# Minibinder variants against 7,8-dihydroneopterin aldolase

The target is 7,8-dihydroneopterin aldolase from Verrucomicrobiaceae.

Target sequence: MESLHQIEIRRLKVSCHIGVPEEERALPQQLRVTVKLTSATPFEAMGDEISRTLDYAALASAIQDLSSARPRRLIETLAADVADLVLESPVVKSVEVTVEKHILPDTECVAVHLRRGR

Starting binder sequence: MSARQRLQLEEVRRYYGEPEAQQAKERLNEIMERRGFDLDFEKYSVEQHIAAVRFWRRQYSGSEEVRYLADRQLEILEKIDREQRRREGRQ

Folding the sequences together gives this model.
């Protein structure tokens, strides 16, 4: 079995004006974004150099900026936008994105999951 | 902070000065924030707050507590909104 070298940003707080009804989008909602990416570079080949891996702090900030940059109707749209952003990094072989939304009563959350390869 | 934001905060303080009104606002904020909403009068207009509370009243219409709190907040928010429109219309 070949090894997988994965980096995960777990349940990142993002702010997004989200929802199908216009009144729902009037104020932002905090969503949770999980990104699990597979590195094209094995960890042992990174030489302990930040330039050889994904800068996950910069990525987290970029995901937060992307989320707040425009309103969206669907969390599926945000998931796709996040996947596109992550895949801009050549070190990323594939990505899984989860977006959690908390508005629906009687459940902890509604989540969408997206898996995409290069 | 802009002059408009300062004026809005003054109106909020005036209309929510009574302890019962302040407690009801804080309770609704707790409920909405637990589900991800942000009711920050420093960042967002009274109009945005009205829209969000109306949405919440519909979305959580099965909760007697949410219906009560939303109705209380809408009454106050609509008064603030009318006063803001009156002041802006005098220009």
């Amino acid at each position: 079995m070949e090894s997988l070298h994965q980096i995960e940003i777990r349940r990142l707080k993002v702010s997004c004006h989200i929802g199908v009804p216009e009144e729902e989008r009037a104020l932002p909602q905090q969503l949770r974004v999980t990104v699990k990416l597979t590195s094209a570079t094995p960890f042992e080949a990174m030489g302990d150099e930040i330039s050889r891996t994904l800068d996950y702090a910069a990525l987290a900030s970029a995901i937060q900026d992307l989320s707040s940059a425009r309103p969206r109707r669907l969390i599926e749209t945000l998931a796709a936008d996040v996947a596109d952003l992550v895949l801009e990094s050549p070190v990323v072989k594939s990505v899984e994105v989860t977006v959690e939304k908390h508005i629906l009563p009687d459940t902890e959350c509604v989540a969408v999951h997206l898996r995409r390869g290069r | 902070m802009s002059a408009r934001q300062r004026l809005q905060l003054e109106e909020v303080r005036r209309y929510y000065g009574e302890p019962e009104a302040q407690q009801a606002k804080e309770r609704l904020n707790e409920i909405m924030e637990r589900r991800g909403f942000d009711l920050d009068f420093e960042k967002y207009s009274v109009e945005q707050h009205i829209a969000a509370v109306r949405f919440w009243r519909r979305q959580y219409s099965g909760s007697e507590e949410v219906r009560y709190l939303a109705d209380r907040q809408l009454e106050i928010l609509e008064k603030i909104d009318r006063e803001q429109r009156r002041r802006e219309g005098r220009q």

All structures and outcomes here are computed predictions, plausible but not verified by measurement.

Round 1. The binder takes L39F in a loop and W56H in helix 3. L39 grazes target L27, and W56 rests against target I103. The variant ranks lower than the start and is dropped. F39 finds no stable contact, H56 only brushes target Q29 and I103, and binder F37 loses both of those residues. Poorer nonpolar cover of I103 may be the cost.

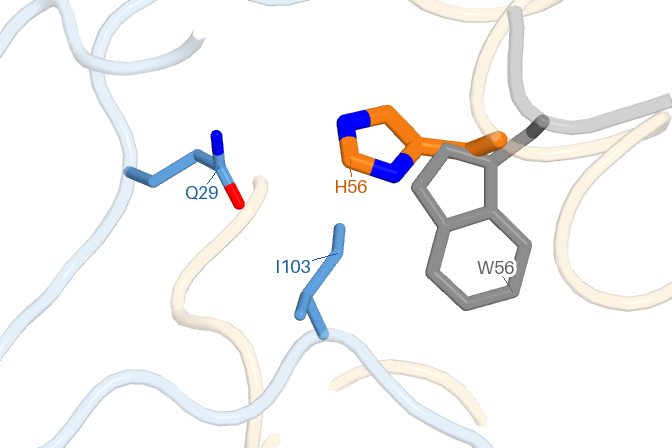
W56H near target Q29 and I103, with the old side chain gray, the new one orange and target residues blue. These views use one predicted model apiece and draw its polar contacts as dashes; some don't hold up in repeat predictions, and the text doesn't count them.

Round 2. G36Y replaces a loop glycine whose backbone hydrogen-bonds to that of target Q30. F55R replaces a helix 3 ring lying against target P21, E23, E24 and I103. The pair is expected to hurt greatly, and the start stays. The binder cannot be placed with confidence, so no contacts are available to explain why.

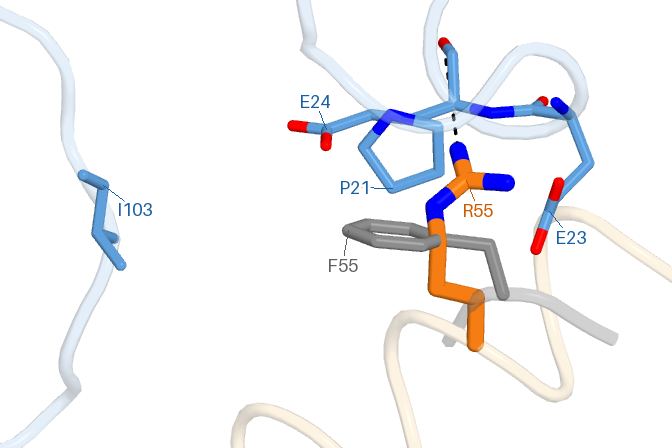
F55R with target P21, E23, E24 and I103.

Round 3. E11L changes a helix 1 residue with no lasting target contact, and D38E lengthens a loop residue that touches target P28. The variant ranks higher and becomes the running best. L11 stays off the interface, while E38 adds a hydrogen bond to target S15, a backbone bond with P28 and packing against Q30. The extra reach probably outweighs the contacts lost at binder R35 and W56, though L11 may also contribute.

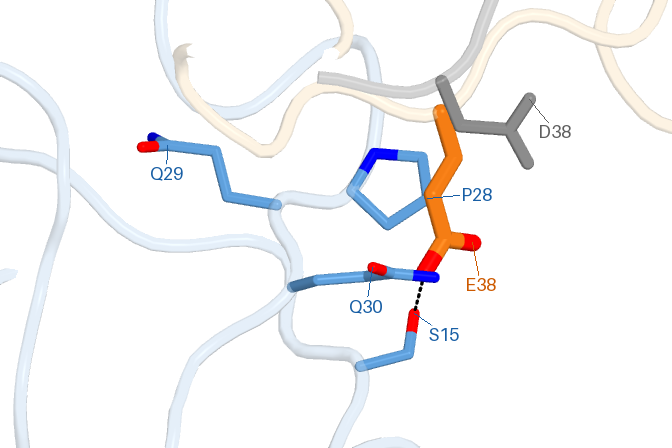
D38E with target S15, P28, Q29 and Q30.

Round 4. Q22R alters a helix 2 residue off the interface, and L39I alters the loop residue that grazes target L27. The result is superior by the score, so both edits carry forward. R22 makes no stable contact and I39 still only grazes L27, which leaves the gain unexplained.

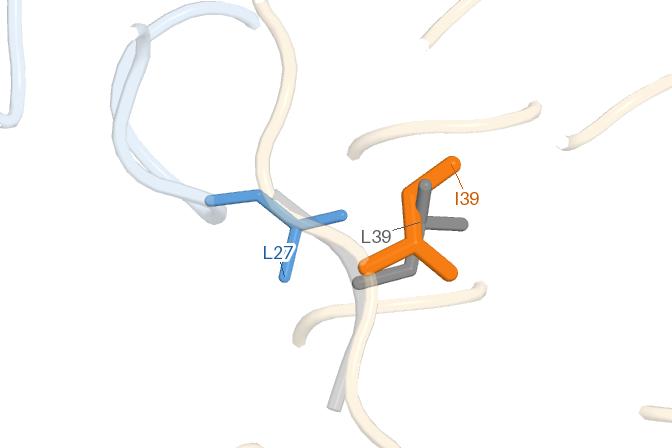
L39I beside target L27.

Round 5. F37Y and Y44W enlarge two loop aromatics. F37 touches target Q29 and I103, and Y44 touches target L27 and P28. The rank is about the same, and neither edit is kept. Y37 adds hydrogen bonds to target Q29 and the E24 backbone, and W44 reaches target H17. The new bonds may only repay the cost of taking polar groups out of water.

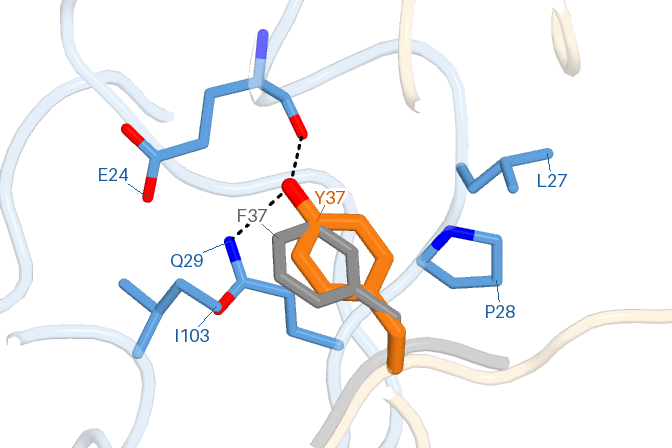
F37Y among target E24, L27, Q29 and I103.

Round 6. Q48I and R58D both fall in helix 3, where Q48 hydrogen-bonds to the backbone of target A26 and R58 forms a salt bridge with target E23. The variant ranks far lower and is set aside. I48 touches A26 and L27 without the hydrogen bond, D58 has no stable partner, and binder F55 loses E23. Both lost polar links could matter, and the aspartate may repel E23.

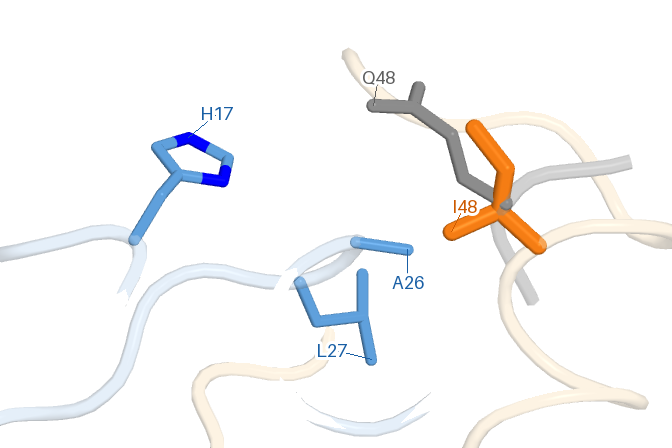
Q48I with target H17, A26 and L27.

Round 7. Y44H and W56F make two rings smaller. In the running best, Y44 lies against target L27 and P28, and W56 against L27. The edits are expected to help, and both join the running best. H44 keeps the same partners, F56 meets target I103, and binder R35 gains contacts with target H102, I103 and T107. Phenylalanine may suit I103 better than the polar histidine of round 1, but the two edits cannot be separated.

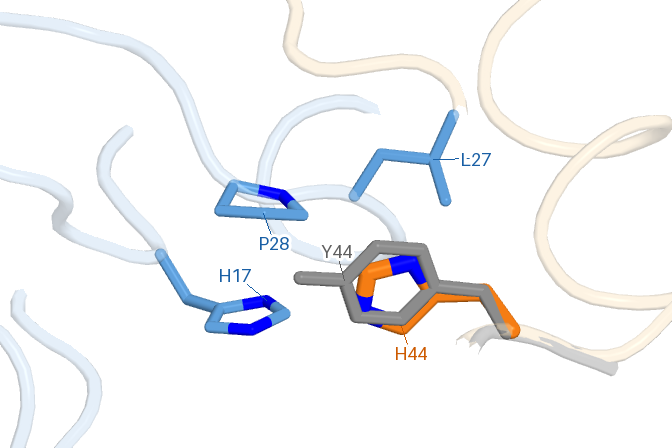
Y44H with target H17, L27 and P28.

Round 8. F37E puts an acid in place of the loop ring that touches target L27, Q29 and I103, while R58K changes the base paired with target E23. This variant is far inferior by the score and is discarded. No reliable bound arrangement emerges. One plausible cause is the cost of burying a charge between the nonpolar L27 and I103.

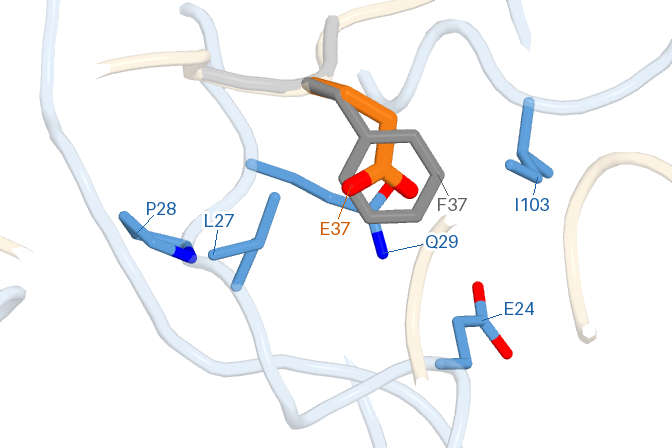
F37E among target E24, L27, Q29 and I103.

Round 9. The edits are R35K in helix 2 and A52I in helix 3. R35 hydrogen-bonds to the backbone of target H102, L104 and T107, and A52 sits against target L27. Together they are expected to hurt badly, so neither stays. K35 merely brushes those three residues, probably because lysine cannot match arginine's broad array of donors. I52 touches target E24 and L27 but may crowd its neighbors, as binder Q48 and H49 lose packing.

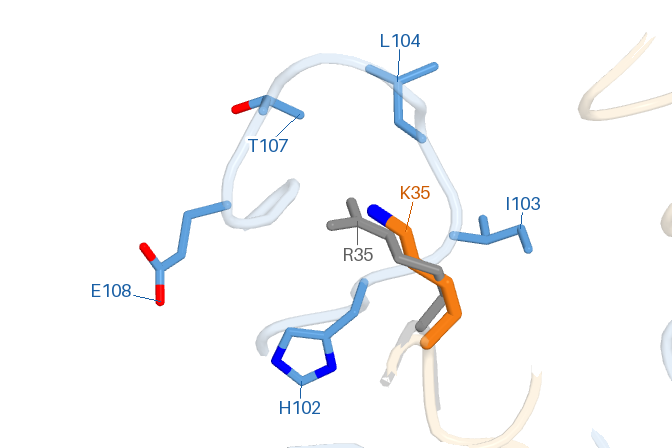
R35K beside target H102, I103, L104 and T107.

Round 10. E38W replaces the loop glutamate that engages target S15, P28 and Q30. Y60W replaces a helix 3 tyrosine that hydrogen-bonds to the target I103 backbone and touches I103 and P105. The variant ranks lower and is not kept. W38 retains only its P28 contacts and W60 only P105, suggesting that added bulk does not make up for the two lost hydrogen bonds.

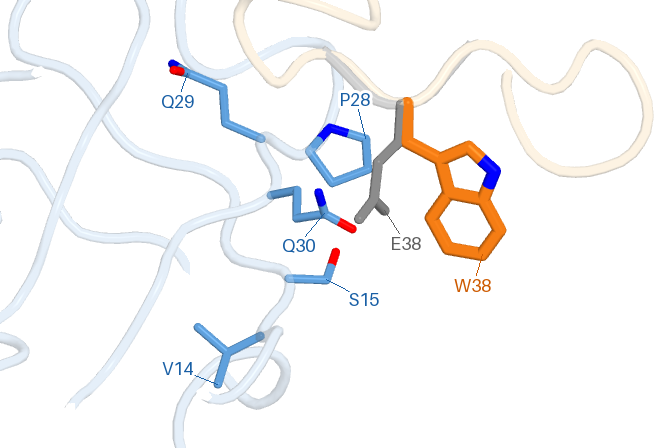
E38W with target S15, P28 and Q30.

Round 11. R35S and Q48I change two side chains that bond to the target backbone, R35 at H102, L104 and T107, and Q48 at A26. By the score the result is far inferior, and the running best holds. S35 touches only target I103, while I48 rests on A26 and L27. Losing the hydrogen bonds at both sites is the likely reason.

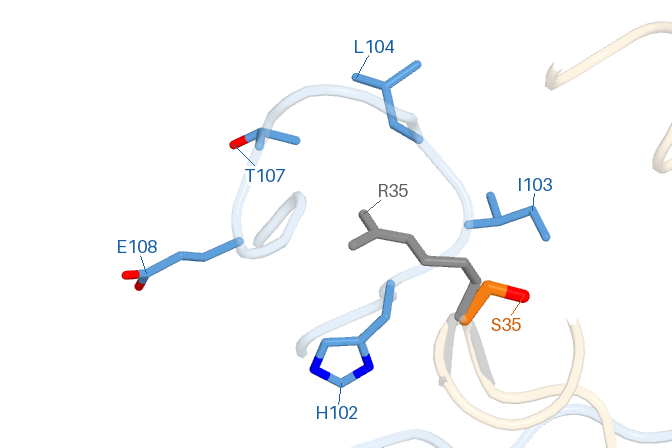
R35S beside target H102, I103, L104 and T107.

Round 12. E38D shortens the residue that meets target S15, P28 and Q30, and H49L replaces a helix 3 histidine lying against target L27. The pair is expected to hurt and is dropped. D38 keeps its P28 contacts but loses S15 and Q30, and L49 hardly reaches L27. As in round 3, glutamate's length appears useful, although H49L may share the blame.

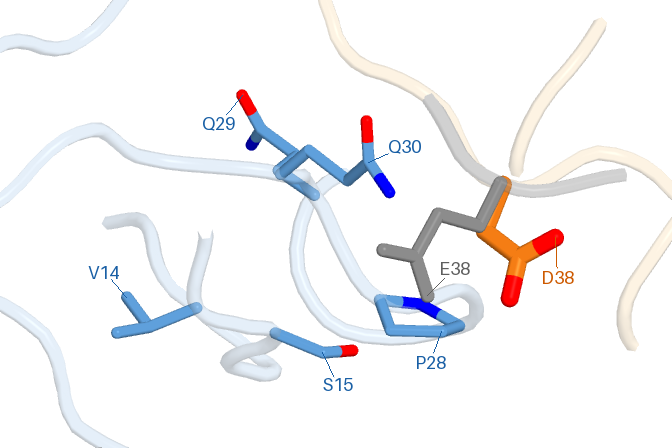
E38D with target S15, P28 and Q30.

Round 13. I39F enlarges the loop residue grazing target L27, and F55R removes the ring that covers target P21, E23, E24 and I103. The variant ranks far lower and is set aside. Its placement on the target is unreliable, as in round 2. The shared F55R is the main suspect, perhaps because arginine cannot supply the ring's nonpolar face, but it is never tested alone.

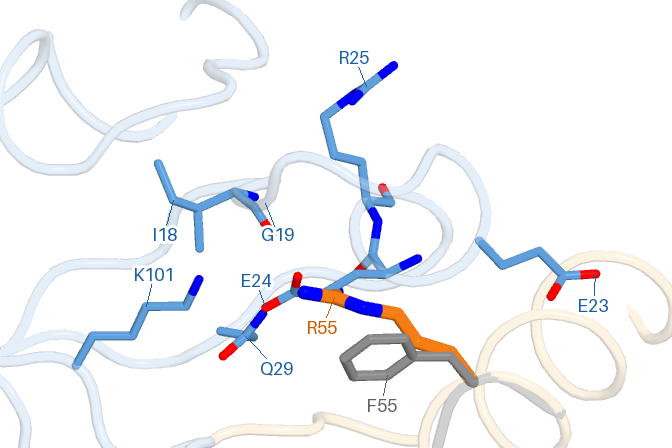
F55R with the variant laid onto the earlier design's pose, showing target residues including E23, E24, R25 and Q29.

Round 14. R54H and R58K sit on helix 3 facing target E23, which R54 skims and R58 holds in a salt bridge. The rank is essentially unchanged, so the running best stays. H54 still skims E23 and K58 keeps the bridge. Either positive side chain seems adequate at 58, which points toward F37E as the problem in round 8.

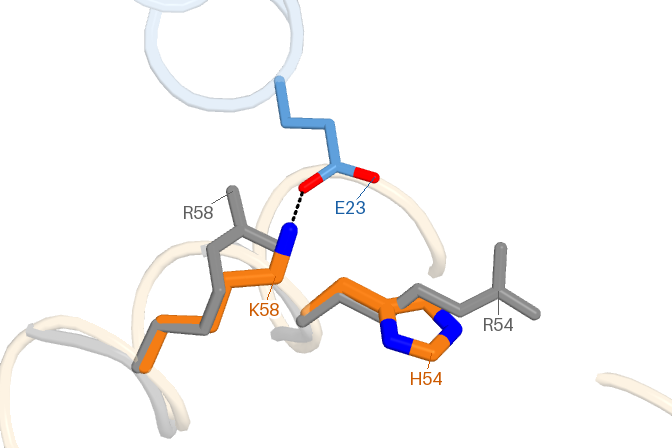
R58K and R54H near target E23.

Round 15. R35Y and Y60R exchange residue types between two sites. R35 bonds to the backbone of target H102, L104 and T107, and Y60 to that of I103. The variant is inferior by the score and is not kept. Y35 lies against target I103, L104 and P105 without hydrogen bonds, while R60 keeps its bond but loses packing with I103. The ring at 35 may partly compensate for the missing arginine.

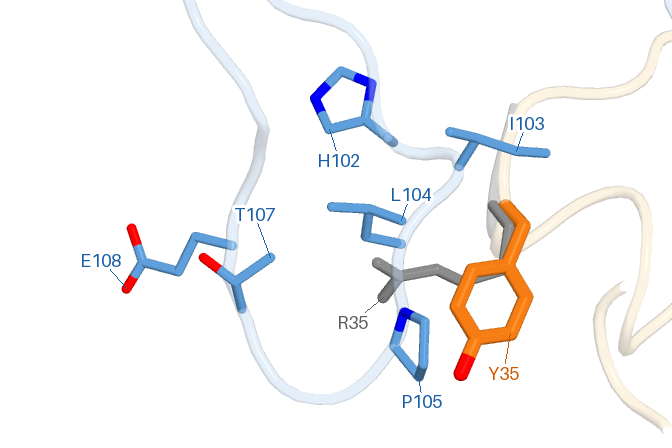
R35Y beside target H102, I103, L104, P105 and T107.

Round 16. A21E and E33R alter charges on helix 2, where neither residue has a lasting target contact. The variant ranks about level with the running best, which remains in place. Neither new residue engages the target, probably explaining the lack of effect.

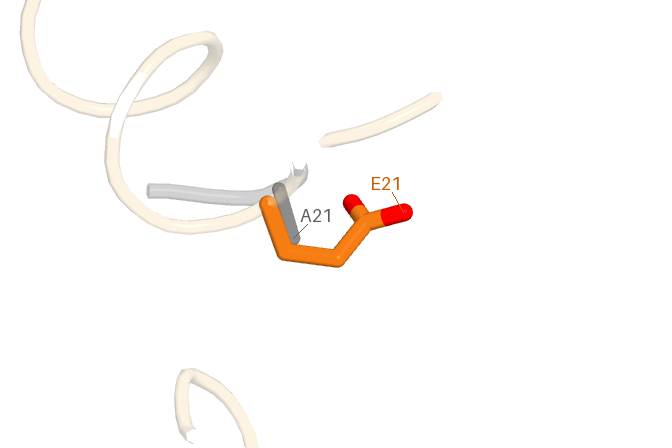
A21E, with no target residue close enough to draw.

Round 17. G36Y and E38M change the loop, where G36 pairs with the backbone of target Q30 and E38 engages target S15, P28 and Q30. They are expected to hurt severely and are discarded. Y36 keeps the backbone bond and adds contacts with target E23, E24, Q29 and I103. However, M38 has no stable contact, and binder F37 loses Q29 and I103. The tyrosine may take the place of F37 and distort the loop.

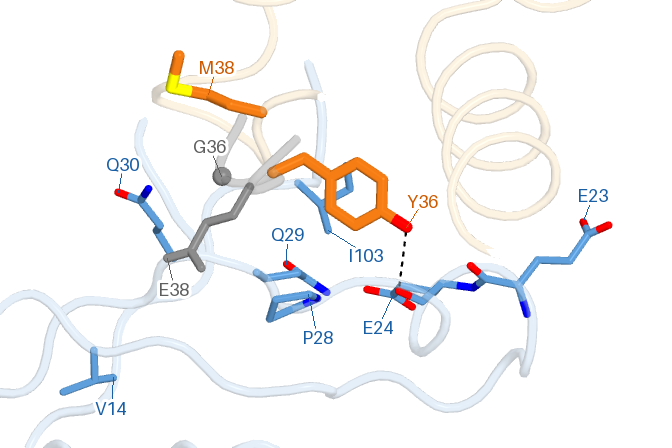
G36Y and E38M with target E23, E24, P28, Q29, Q30 and I103.

The best design overall comes from round 7 and ranks far higher than the start, with a confidently predicted interface. It carries E11L, Q22R, D38E, L39I, Y44H and W56F.

Final binder sequence: MSARQRLQLELVRRYYGEPEARQAKERLNEIMERRGFEIDFEKHSVEQHIAAVRFFRRQYSGSEEVRYLADRQLEILEKIDREQRRREGRQ

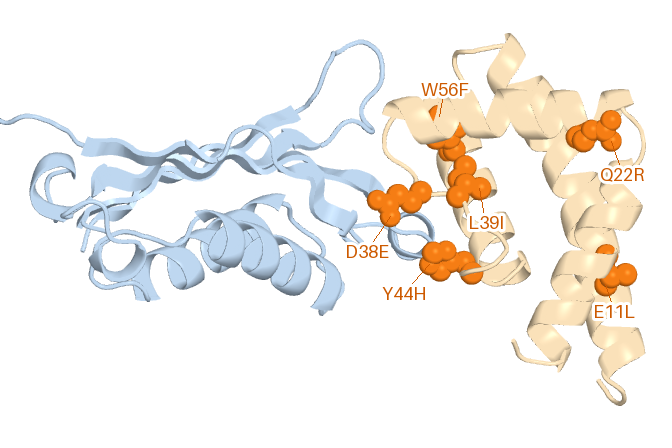
The final complex, with the target pale blue, the binder pale orange and side chains that differ from the start as orange spheres.

The predictions favor a binder that hydrogen-bonds to the target's exposed backbone. Arginine at binder position 35 serves target H102, L104 and T107, glutamine at 48 serves A26, and tyrosine at 60 serves I103. In the binder loop, glycine at 36 and glutamate at 38 pair with the backbone of target Q30 and P28, and the glutamate also reaches S15.

They also favor nonpolar cover for target L27 and I103, from phenylalanine or tyrosine at binder position 37, phenylalanines at 55 and 56, and a small residue at 52, with histidines at 44 and 49 alongside L27. Target E23 is best met by arginine or lysine at binder position 58.

Because every edit comes paired with another, the cautions are inferences. The predictions argue against charge at binder positions 37 and 55, an acid at 58, bulk at 36, 39 or 52, and trading the hydrogen bonds at 35, 38, 48 or 60 for packing alone.